Side-chain swaps in a minibinder against an ArsR family regulator

The target was an ArsR family transcriptional regulator from Deinococcus.

Target sequence: MAKRPKRMFPPKSSAVLLCLSLTEQRQSEIYARLTASGHTLRLSQLQQVLDTLTSDGLVVTRRGWRGAYVHRLAEGEAVEVALNEAWAKAEKEQGRNEKSES

Starting binder sequence: QPPPITEEERAELVFDLTLYADDIAYMKEDLRKGDRESFKIDFKYFKRMLRNLKEEPDFEEFVRSMSKEERRIYERIERAHRRLEKEAQ

Modelled complex:
């Protein structure tokens, strides 16, 4: 079996994944969703994350209007696993077991 | 002849220019702090986006048709780009 590099994602990759959809979005739409979710990124940081996620096959990037790129979630098991991990991470960060006793 | 830019396309480009303007402040701060790694990344993507905008066949028409406010934003970005290019050498 061929060796695989370790998965290394830039900071905020999970937050960006949770702002993507199966329909194509422009970077400005993704940026707005991140901001609404309480995440502040430089535009360059968002683009770096999107480039990395595209290179790993989790995001599909296509050239859209005026050379602006559009992005959507890829399909398949790898994306489903990454989304589940991103959701689990977000739940831990927002709050632990609110009713852990009783 | 390609159709002229739509109002929706124009609004999206102007919004992207606004985001570029926000990044200019971050790049200036990176240089002031001596954080050259962050600056190199920021400037790489800034240049890529500006190049892609300028390479569109109707870019000259887009510039000619700018409102006063759109032109002010664009001219700020061009001035900052020229200054940052000198500092990046």
């Amino acid at each position: 079996m061929a060796k695989r590099p370790k998965r290394m994602f830039p900071p905020k990759s999970s937050a960006v994944l949770l702002c993507l959809s199966l329909t194509e979005q422009r970077q400005s739409e993704i940026y707005a969703r991140l901001t609404a979710s309480g995440h502040t990124l430089r535009l360059s940081q968002l683009q770096q994350v999107l480039d990395t996620l595209t290179s790993d096959g989790l995001v599909v990037t296509r050239r859209g209007w005026r050379g602006a790129y559009v992005h959507r979630l890829a399909e398949g098991e790898a994306v489903e696993v990454a989304l589940n991990e991103a959701w689990a991470k977000a739940e831990k960060e927002q709050g632990r077991n609110e009713k852990s006793e009783s | 002849q390609p159709p002229p830019i739509t109002e929706e396309e124009r609004a999206e480009l102007v919004f992207d220019l606004t985001l570029y303007a926000d990044d200019i402040a971050y790049m200036k701060e990176d240089l002031r702090k001596g954080d050259r790694e962050s600056f190199k990344i920021d400037f790489k993507y800034f240049k890529r986006m500006l190049r892609n905008l300028k390479e569109e066949p109707d870019f000259e028409e887009f510039v000619r048709s700018m409102s006063k406010e759109e032109r002010r934003i664009y001219e700020r970005i061009e001035r900052a780009h020229r200054r940052l290019e000198k500092e990046a050498q």

All structures and binding effects described here were computed, not observed.

The first mutant changed binder isoleucine 5 to valine, aspartate 23 to phenylalanine, tyrosine 45 to phenylalanine and glutamate 56 to asparagine. Asp23 had hydrogen-bonded to the target backbone at Leu43 and Ser44, Tyr45 had hydrogen-bonded to target Asp51, and Glu56 had paired with target Arg63. Predicted binding after these swaps was greatly reduced. No reliable bound structure emerged, though the inability of phenylalanine to supply those hydrogen bonds may have contributed.

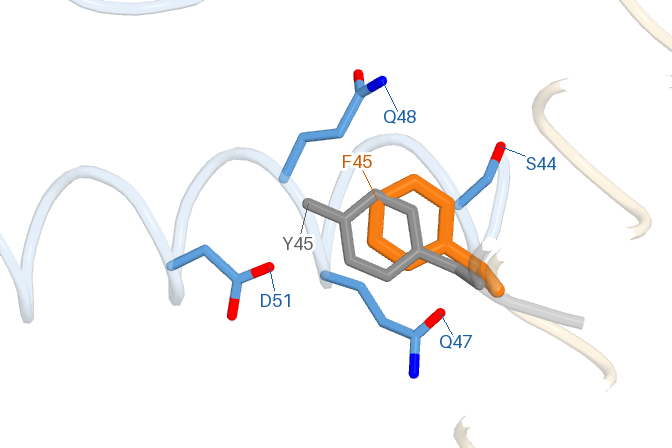
Binder tyrosine 45 (gray) to phenylalanine (orange), with target Ser44, Gln47, Gln48 and Asp51 in blue. These views use one predicted model apiece and draw its polar contacts as dashes; the discussion ignores those that don't recur across predictions.

The next mutant changed binder isoleucine 5 to glutamate, and tyrosine 45, methionine 49 and glutamate 56 each to glutamine. Tyr45 had lain against target Ser44, Gln47, Gln48 and Asp51, while Met49 had no consistent partner. As far as predicted binding went, the combination was highly detrimental. The binder could not be placed with confidence, leaving the cause unresolved.

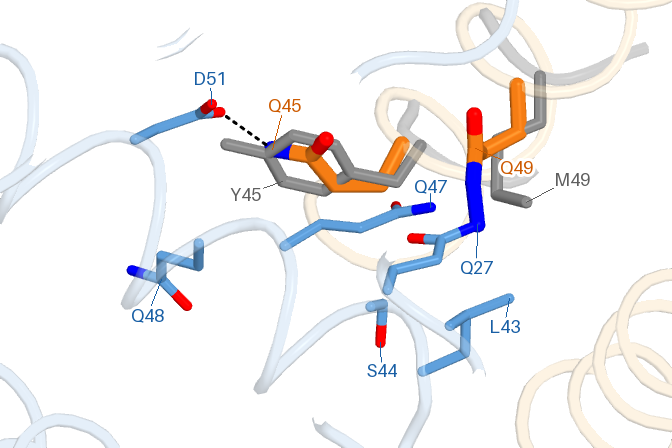
Binder tyrosine 45 and methionine 49 to glutamine, with target Leu43, Ser44, Gln47 and Asp51.

Binder isoleucine 5 to arginine was paired with leucine 19 to proline. Ile5 had grazed target Arg66, and Leu19, in the first helix, had nestled among target Ser28, Tyr31 and Leu43. For this mutant, modelled binding deteriorated sharply. There was no dependable complex, but proline could have both distorted the helix and removed a hydrophobic contact.

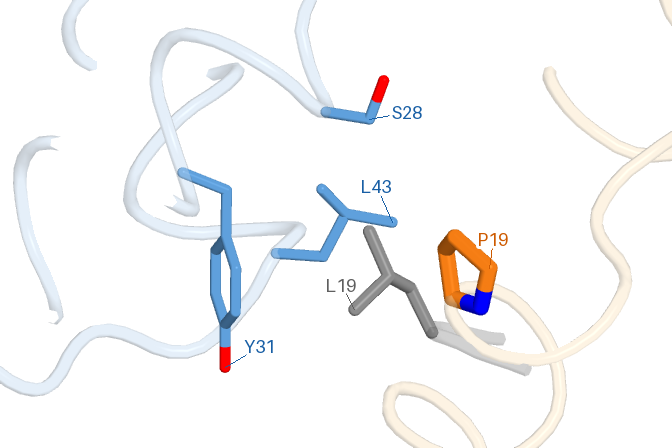
Binder leucine 19 to proline, overlaid on the earlier pose, with target Ser28, Tyr31 and Leu43.

Along the binder's first helix, glutamate 12 and leucine 13 went to lysine, aspartate 16 to asparagine and leucine 19 to aspartate. On the target, Glu12 had formed a salt bridge with Arg26, Leu13 had touched Arg66, and Asp16 had skimmed Gln27 and Ser28. The prediction, in summary, was a major setback. The binding mode was uncertain; plausibly the arginines repelled the lysines, and a carboxylate suited the largely nonpolar site of Leu19 poorly.

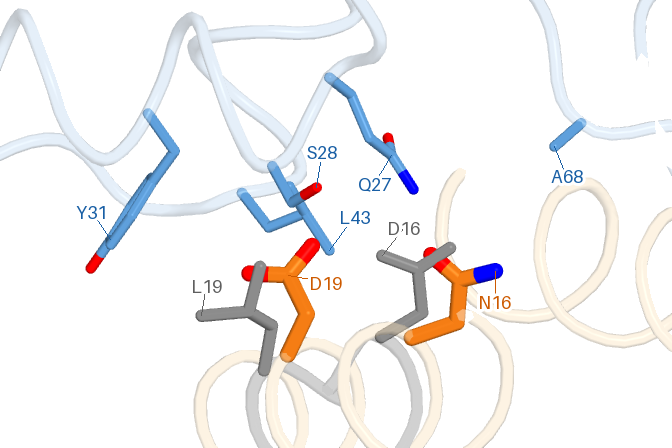
Binder leucine 19 to aspartate and aspartate 16 to asparagine, overlaid on the earlier pose, with target Gln27, Ser28, Tyr31 and Leu43.

Another mutant changed binder glutamate 12 to tryptophan, aspartate 23 to isoleucine, tyrosine 45 to arginine and asparagine 52 to isoleucine. Asn52 had only brushed target Gly67 and Tyr69, whereas the others had made polar contacts. Binding was expected to be far weaker than that of the baseline, still the starting design. With no trustworthy pose, the loss could not be assigned to any one swap.

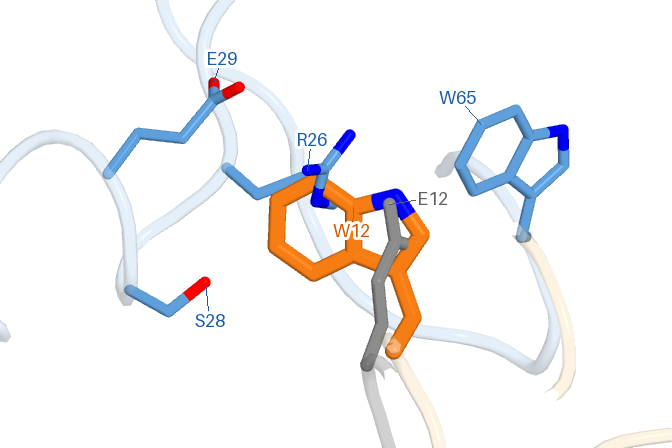
Binder glutamate 12 to tryptophan, overlaid on the earlier pose, with target Arg26, Ser28, Glu29 and Trp65.

In the loop after the binder's second helix, glutamate 56 to arginine came with proline 57 to glutamate. Glu56 had engaged target Arg63, Arg66 and the Gly67 backbone, while Pro57 had no regular contact. Bearing these swaps, the binder was predicted to bind more strongly, and it became the baseline. Glu57 lay against target Arg66, their backbones hydrogen-bonded, and binder Asp23 gained a hydrogen bond to target Ser44. Unlike proline, glutamate has a backbone amide hydrogen, and the new pairing may have outweighed the placement of Arg56 near the like charge of target Arg26.

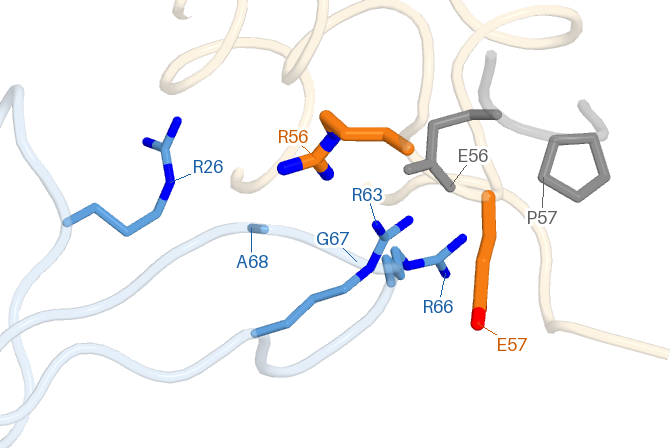
Binder glutamate 56 to arginine and proline 57 to glutamate, with target Arg26, Arg63, Arg66 and Gly67.

Binder methionine 49 to tyrosine was then combined with glutamate 57 to histidine. In the new baseline, Met49 had rested on target Leu43, Ser44 and Gln47. Computed binding after the swaps was reduced. His57 kept the backbone bond to target Arg66, but Tyr49 merely grazed target Gln27, and binder Asp23 lost its recently gained bond to target Ser44. The rigid ring probably fitted less well than flexible methionine.

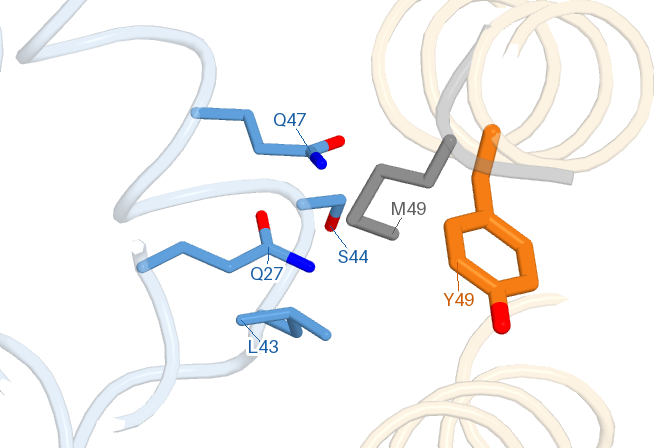
Binder methionine 49 to tyrosine, with target Gln27, Leu43, Ser44 and Gln47.

The following mutant changed binder glutamate 12 to tyrosine, tyrosine 20 to asparagine, and aspartates 23 and 58 to glutamine. On the target, Glu12 had paired with Arg26 and Asp58 with Arg66, while Tyr20 and Asp23 had met Leu43. For predicted binding, this set was severely detrimental. No convincing pose was found, although removing so much negative charge opposite an arginine-rich surface may have been costly.

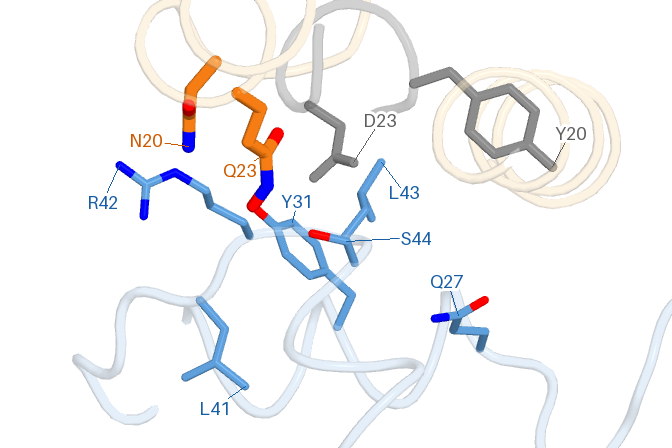
Binder aspartate 23 to glutamine and tyrosine 20 to asparagine, with target Tyr31, Arg42, Leu43 and Ser44.

Binder aspartate 42 to glutamate accompanied glutamate 57 to aspartate. Asp42 had made a salt bridge to target Arg42 and a hydrogen bond to target Ser44. For this mutant, modelled binding persisted essentially unchanged, and the baseline stood. Glu42 retained only the salt bridge, while Asp57 kept the backbone bond to target Arg66 and added a salt bridge with it. Gains and losses perhaps cancelled.

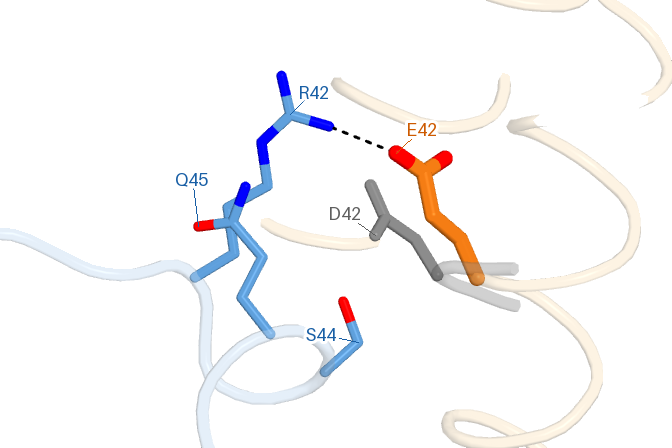
Binder aspartate 42 to glutamate, with target Arg42, Ser44 and Gln45.

Next came binder phenylalanine 15 to leucine and tyrosine 45 to asparagine. Phe15 had leaned on target Ser28, and Tyr45 had spanned the target helix from Ser44 to Asp51. The computed result amounted to a large setback. Leu15 had no lasting contact and Asn45 rested only on target Gln48, suggesting that these smaller side chains left both patches poorly covered.

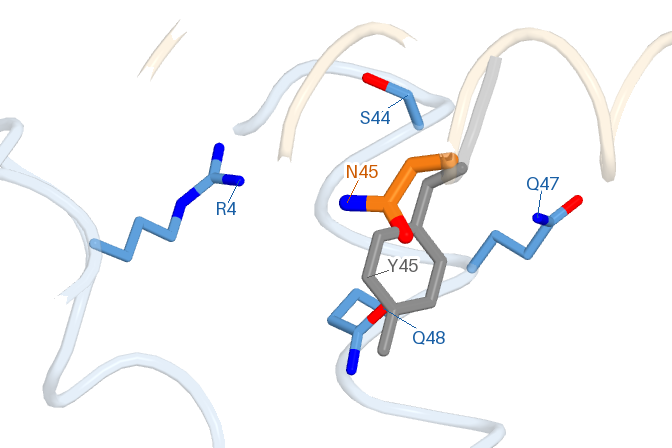
Binder tyrosine 45 to asparagine, with the old binder overlaid on the new pose, beside target Ser44, Gln47 and Gln48.

Binder tyrosine 45 to glutamate was tried with arginine 56 to tryptophan. Tyr45 had bonded to target Asp51, and Arg56 had sat near target Arg26. Expected binding was much weaker than the baseline's. The complex could not be modelled reliably, but repulsion between Glu45 and target Asp51 was one possible cause.

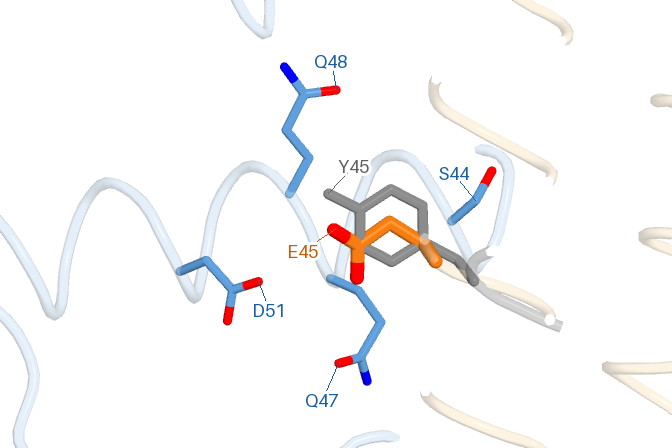
Binder tyrosine 45 to glutamate, with target Ser44, Gln47, Gln48 and Asp51.

Binder glutamate 12 to tyrosine recurred, now with aspartate 23 to glutamate. Glu12 had paired with target Arg26, and Asp23 had held the target backbone at Leu43 and Ser44. With these swaps, the binder was predicted to bind more strongly, and both were carried forward. Tyr12 lay against target Arg26 and hydrogen-bonded to target Glu29, while binder Glu9 switched its salt bridge from target Arg66 to Arg26. Glu23 preserved the hydrogen bonds and also reached target Arg42. The longer acid may have added contact while still presenting a carboxylate to the backbone amides, though neither swap was tested alone.

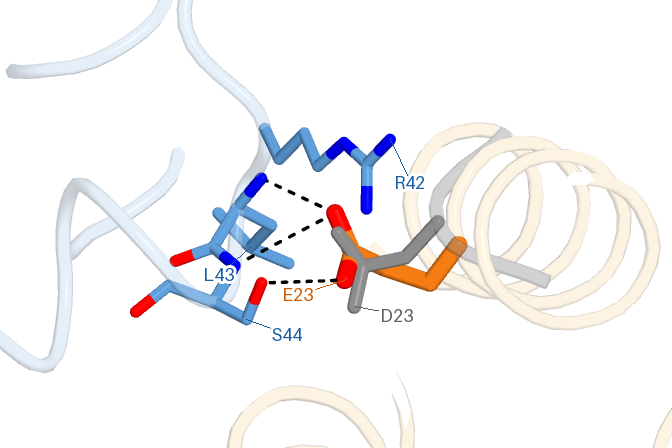
Binder aspartate 23 to glutamate, with target Arg42, Leu43 and Ser44.

On this baseline, binder aspartate 16 to leucine joined isoleucine 41 to tryptophan. Asp16 had hydrogen-bonded to target Gln27, and Ile41 had scarcely reached target Gln48. Predicted binding afterwards was drastically reduced. Without a credible pose, a lost hydrogen bond and crowding by tryptophan could not be told apart as explanations.

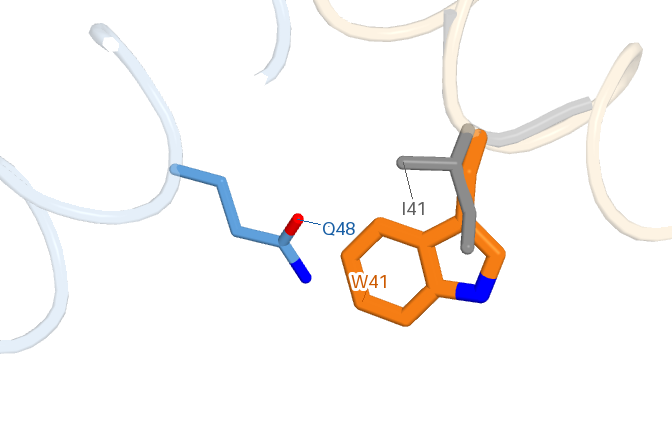
Binder isoleucine 41 to tryptophan, overlaid on the earlier pose, with target Gln48.

Binder tyrosine 45 to asparagine appeared again, with arginine 56 to glutamine. Tyr45 had still covered the target helix, and Arg56 had lightly touched target Arg66, Gly67 and Ala68. In terms of computed binding, the pair was strongly detrimental. Gln56 settled against target Gly67 and Ala68 and bonded to the Tyr69 backbone, but Asn45 hardly reached target Ser44 and Gln48. Lost packing at position 45 seemed the likelier cause.

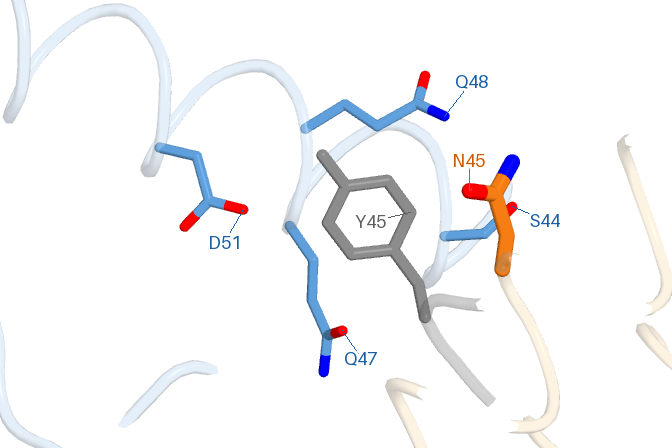
Binder tyrosine 45 to asparagine, with target Ser44, Gln47, Gln48 and Asp51.

A further mutant changed binder leucine 19 to phenylalanine, tyrosine 45 to glutamate, arginine 48 to lysine and methionine 49 to glutamine. Leu19 and Met49 had both contacted target Leu43, and Arg48 had bonded to target Gln47 and Asp51. Modelled binding deteriorated greatly. No pose was well defined; disturbed packing around target Leu43 and an acid near target Asp51 could each have contributed.

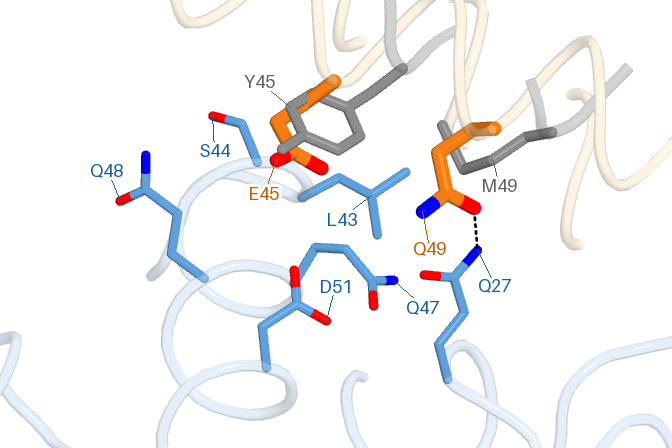
Binder tyrosine 45 to glutamate and methionine 49 to glutamine, with target Leu43, Gln47, Gln48 and Asp51.

Binder proline 2 then went to leucine, phenylalanine 15 to tyrosine, aspartate 22 to glutamine and aspartate 42 to alanine. Pro2 and Asp22 had lacked steady partners, Phe15 had touched target Ser28 and Tyr31, and Asp42 had bonded to target Arg42 and Ser44. In sum, the prediction was an improvement, and this mutant became the baseline. Gln22 hydrogen-bonded to target Tyr31, Tyr15 stayed on target Ser28, and Leu2 grazed target Arg66. Ala42 gave up the polar contacts, but binder Glu23 now formed a salt bridge with target Arg42. That handover and the new hydrogen bond may together have explained the gain.

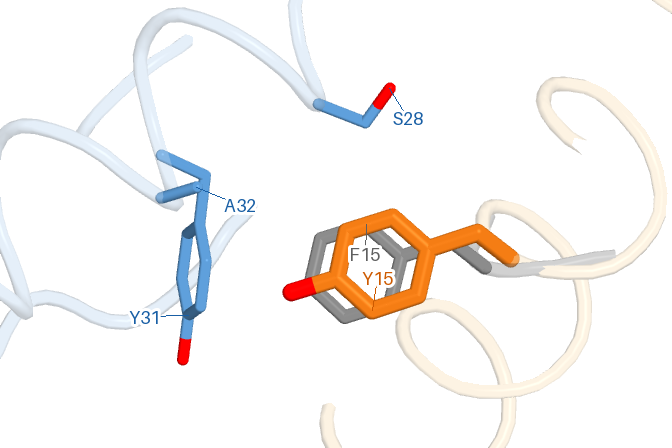
Binder phenylalanine 15 to tyrosine, with target Ser28, Tyr31 and Ala32.

Binder isoleucine 5 to leucine was coupled with tyrosine 45 to threonine. Ile5 had brushed target Arg66, while Tyr45 had covered target Ser44, Gln47 and Gln48 and bonded to Asp51. Binding was expected to be on par with that of the baseline, which was retained. Thr45 covered the same residues and hydrogen-bonded to target Gln48 instead, and Leu5 rested on target Arg66. A ring at position 45 thus appeared dispensable when packing survived, although Leu5 may have offset some loss.

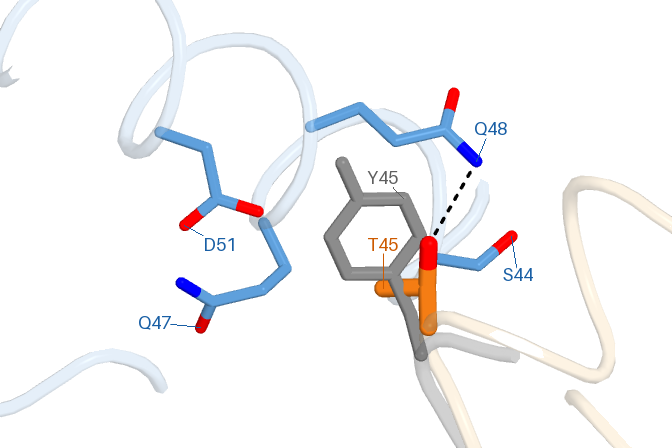
Binder tyrosine 45 to threonine, with target Ser44, Gln47, Gln48 and Asp51.

Binder proline 3 to lysine came with arginine 56 to methionine. The Pro3 backbone had hydrogen-bonded to target Arg66, and Arg56 had skirted target Arg66, Gly67 and Ala68. Carrying these swaps, the binder was predicted to bind less strongly. Lys3 kept the backbone bond and Met56 lay against target Ala68, so the contacts did not explain the decline.

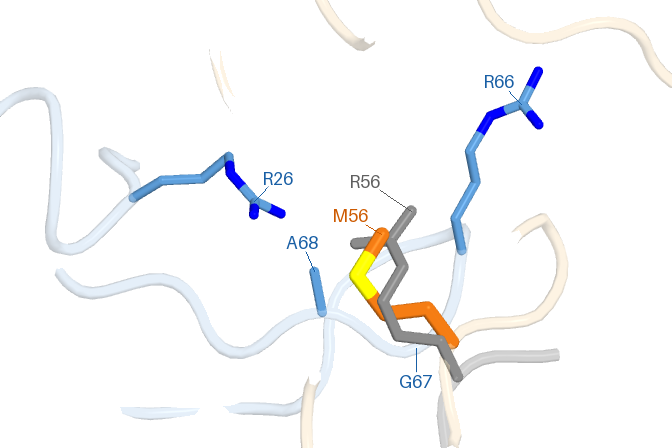
Binder arginine 56 to methionine, with target Arg26, Arg66, Gly67 and Ala68.

The best design overall differed from the start by carrying Leu2, Tyr12, Tyr15, Gln22, Glu23, Ala42, Arg56 and Glu57. It was predicted to bind far better, through a confidently modelled interface.

Its sequence was: QLPPITEEERAYLVYDLTLYAQEIAYMKEDLRKGDRESFKIAFKYFKRMLRNLKEREDFEEFVRSMSKEERRIYERIERAHRRLEKEAQ

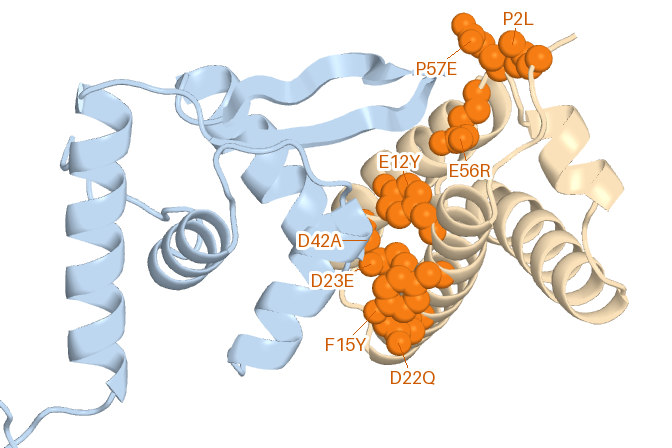
The whole final complex, with the target pale blue, the binder pale orange and side chains that differ from the start as orange spheres.

The predictions favored a binder that surrounded target Leu43 with hydrophobic side chains, here Leu19, Tyr20 and Met49, and offered a carboxylate at position 23, glutamate in the best design, to target Arg42 and the Leu43 and Ser44 backbone. Binder Glu9, Asp30 and Asp58 supplied acids for target Arg26, Arg42 and Arg66, respectively, while the rings of binder Tyr12, Tyr15 and Tyr26 covered target Arg26, Ser28 and Arg42. Also favored were a hydrogen-bonding side chain at binder position 22 for target Tyr31, tyrosine or threonine at 45 against the target helix, arginine at 48 for target Asp51, and a residue at 57 whose backbone could pair with target Arg66.

The predictions disfavored mutants with proline, aspartate or phenylalanine at binder position 19, an uncharged residue at 23, tyrosine or glutamine at 49, or any tested replacement at 45 other than threonine. Because every swap came with others, these preferences remained inferences from combinations.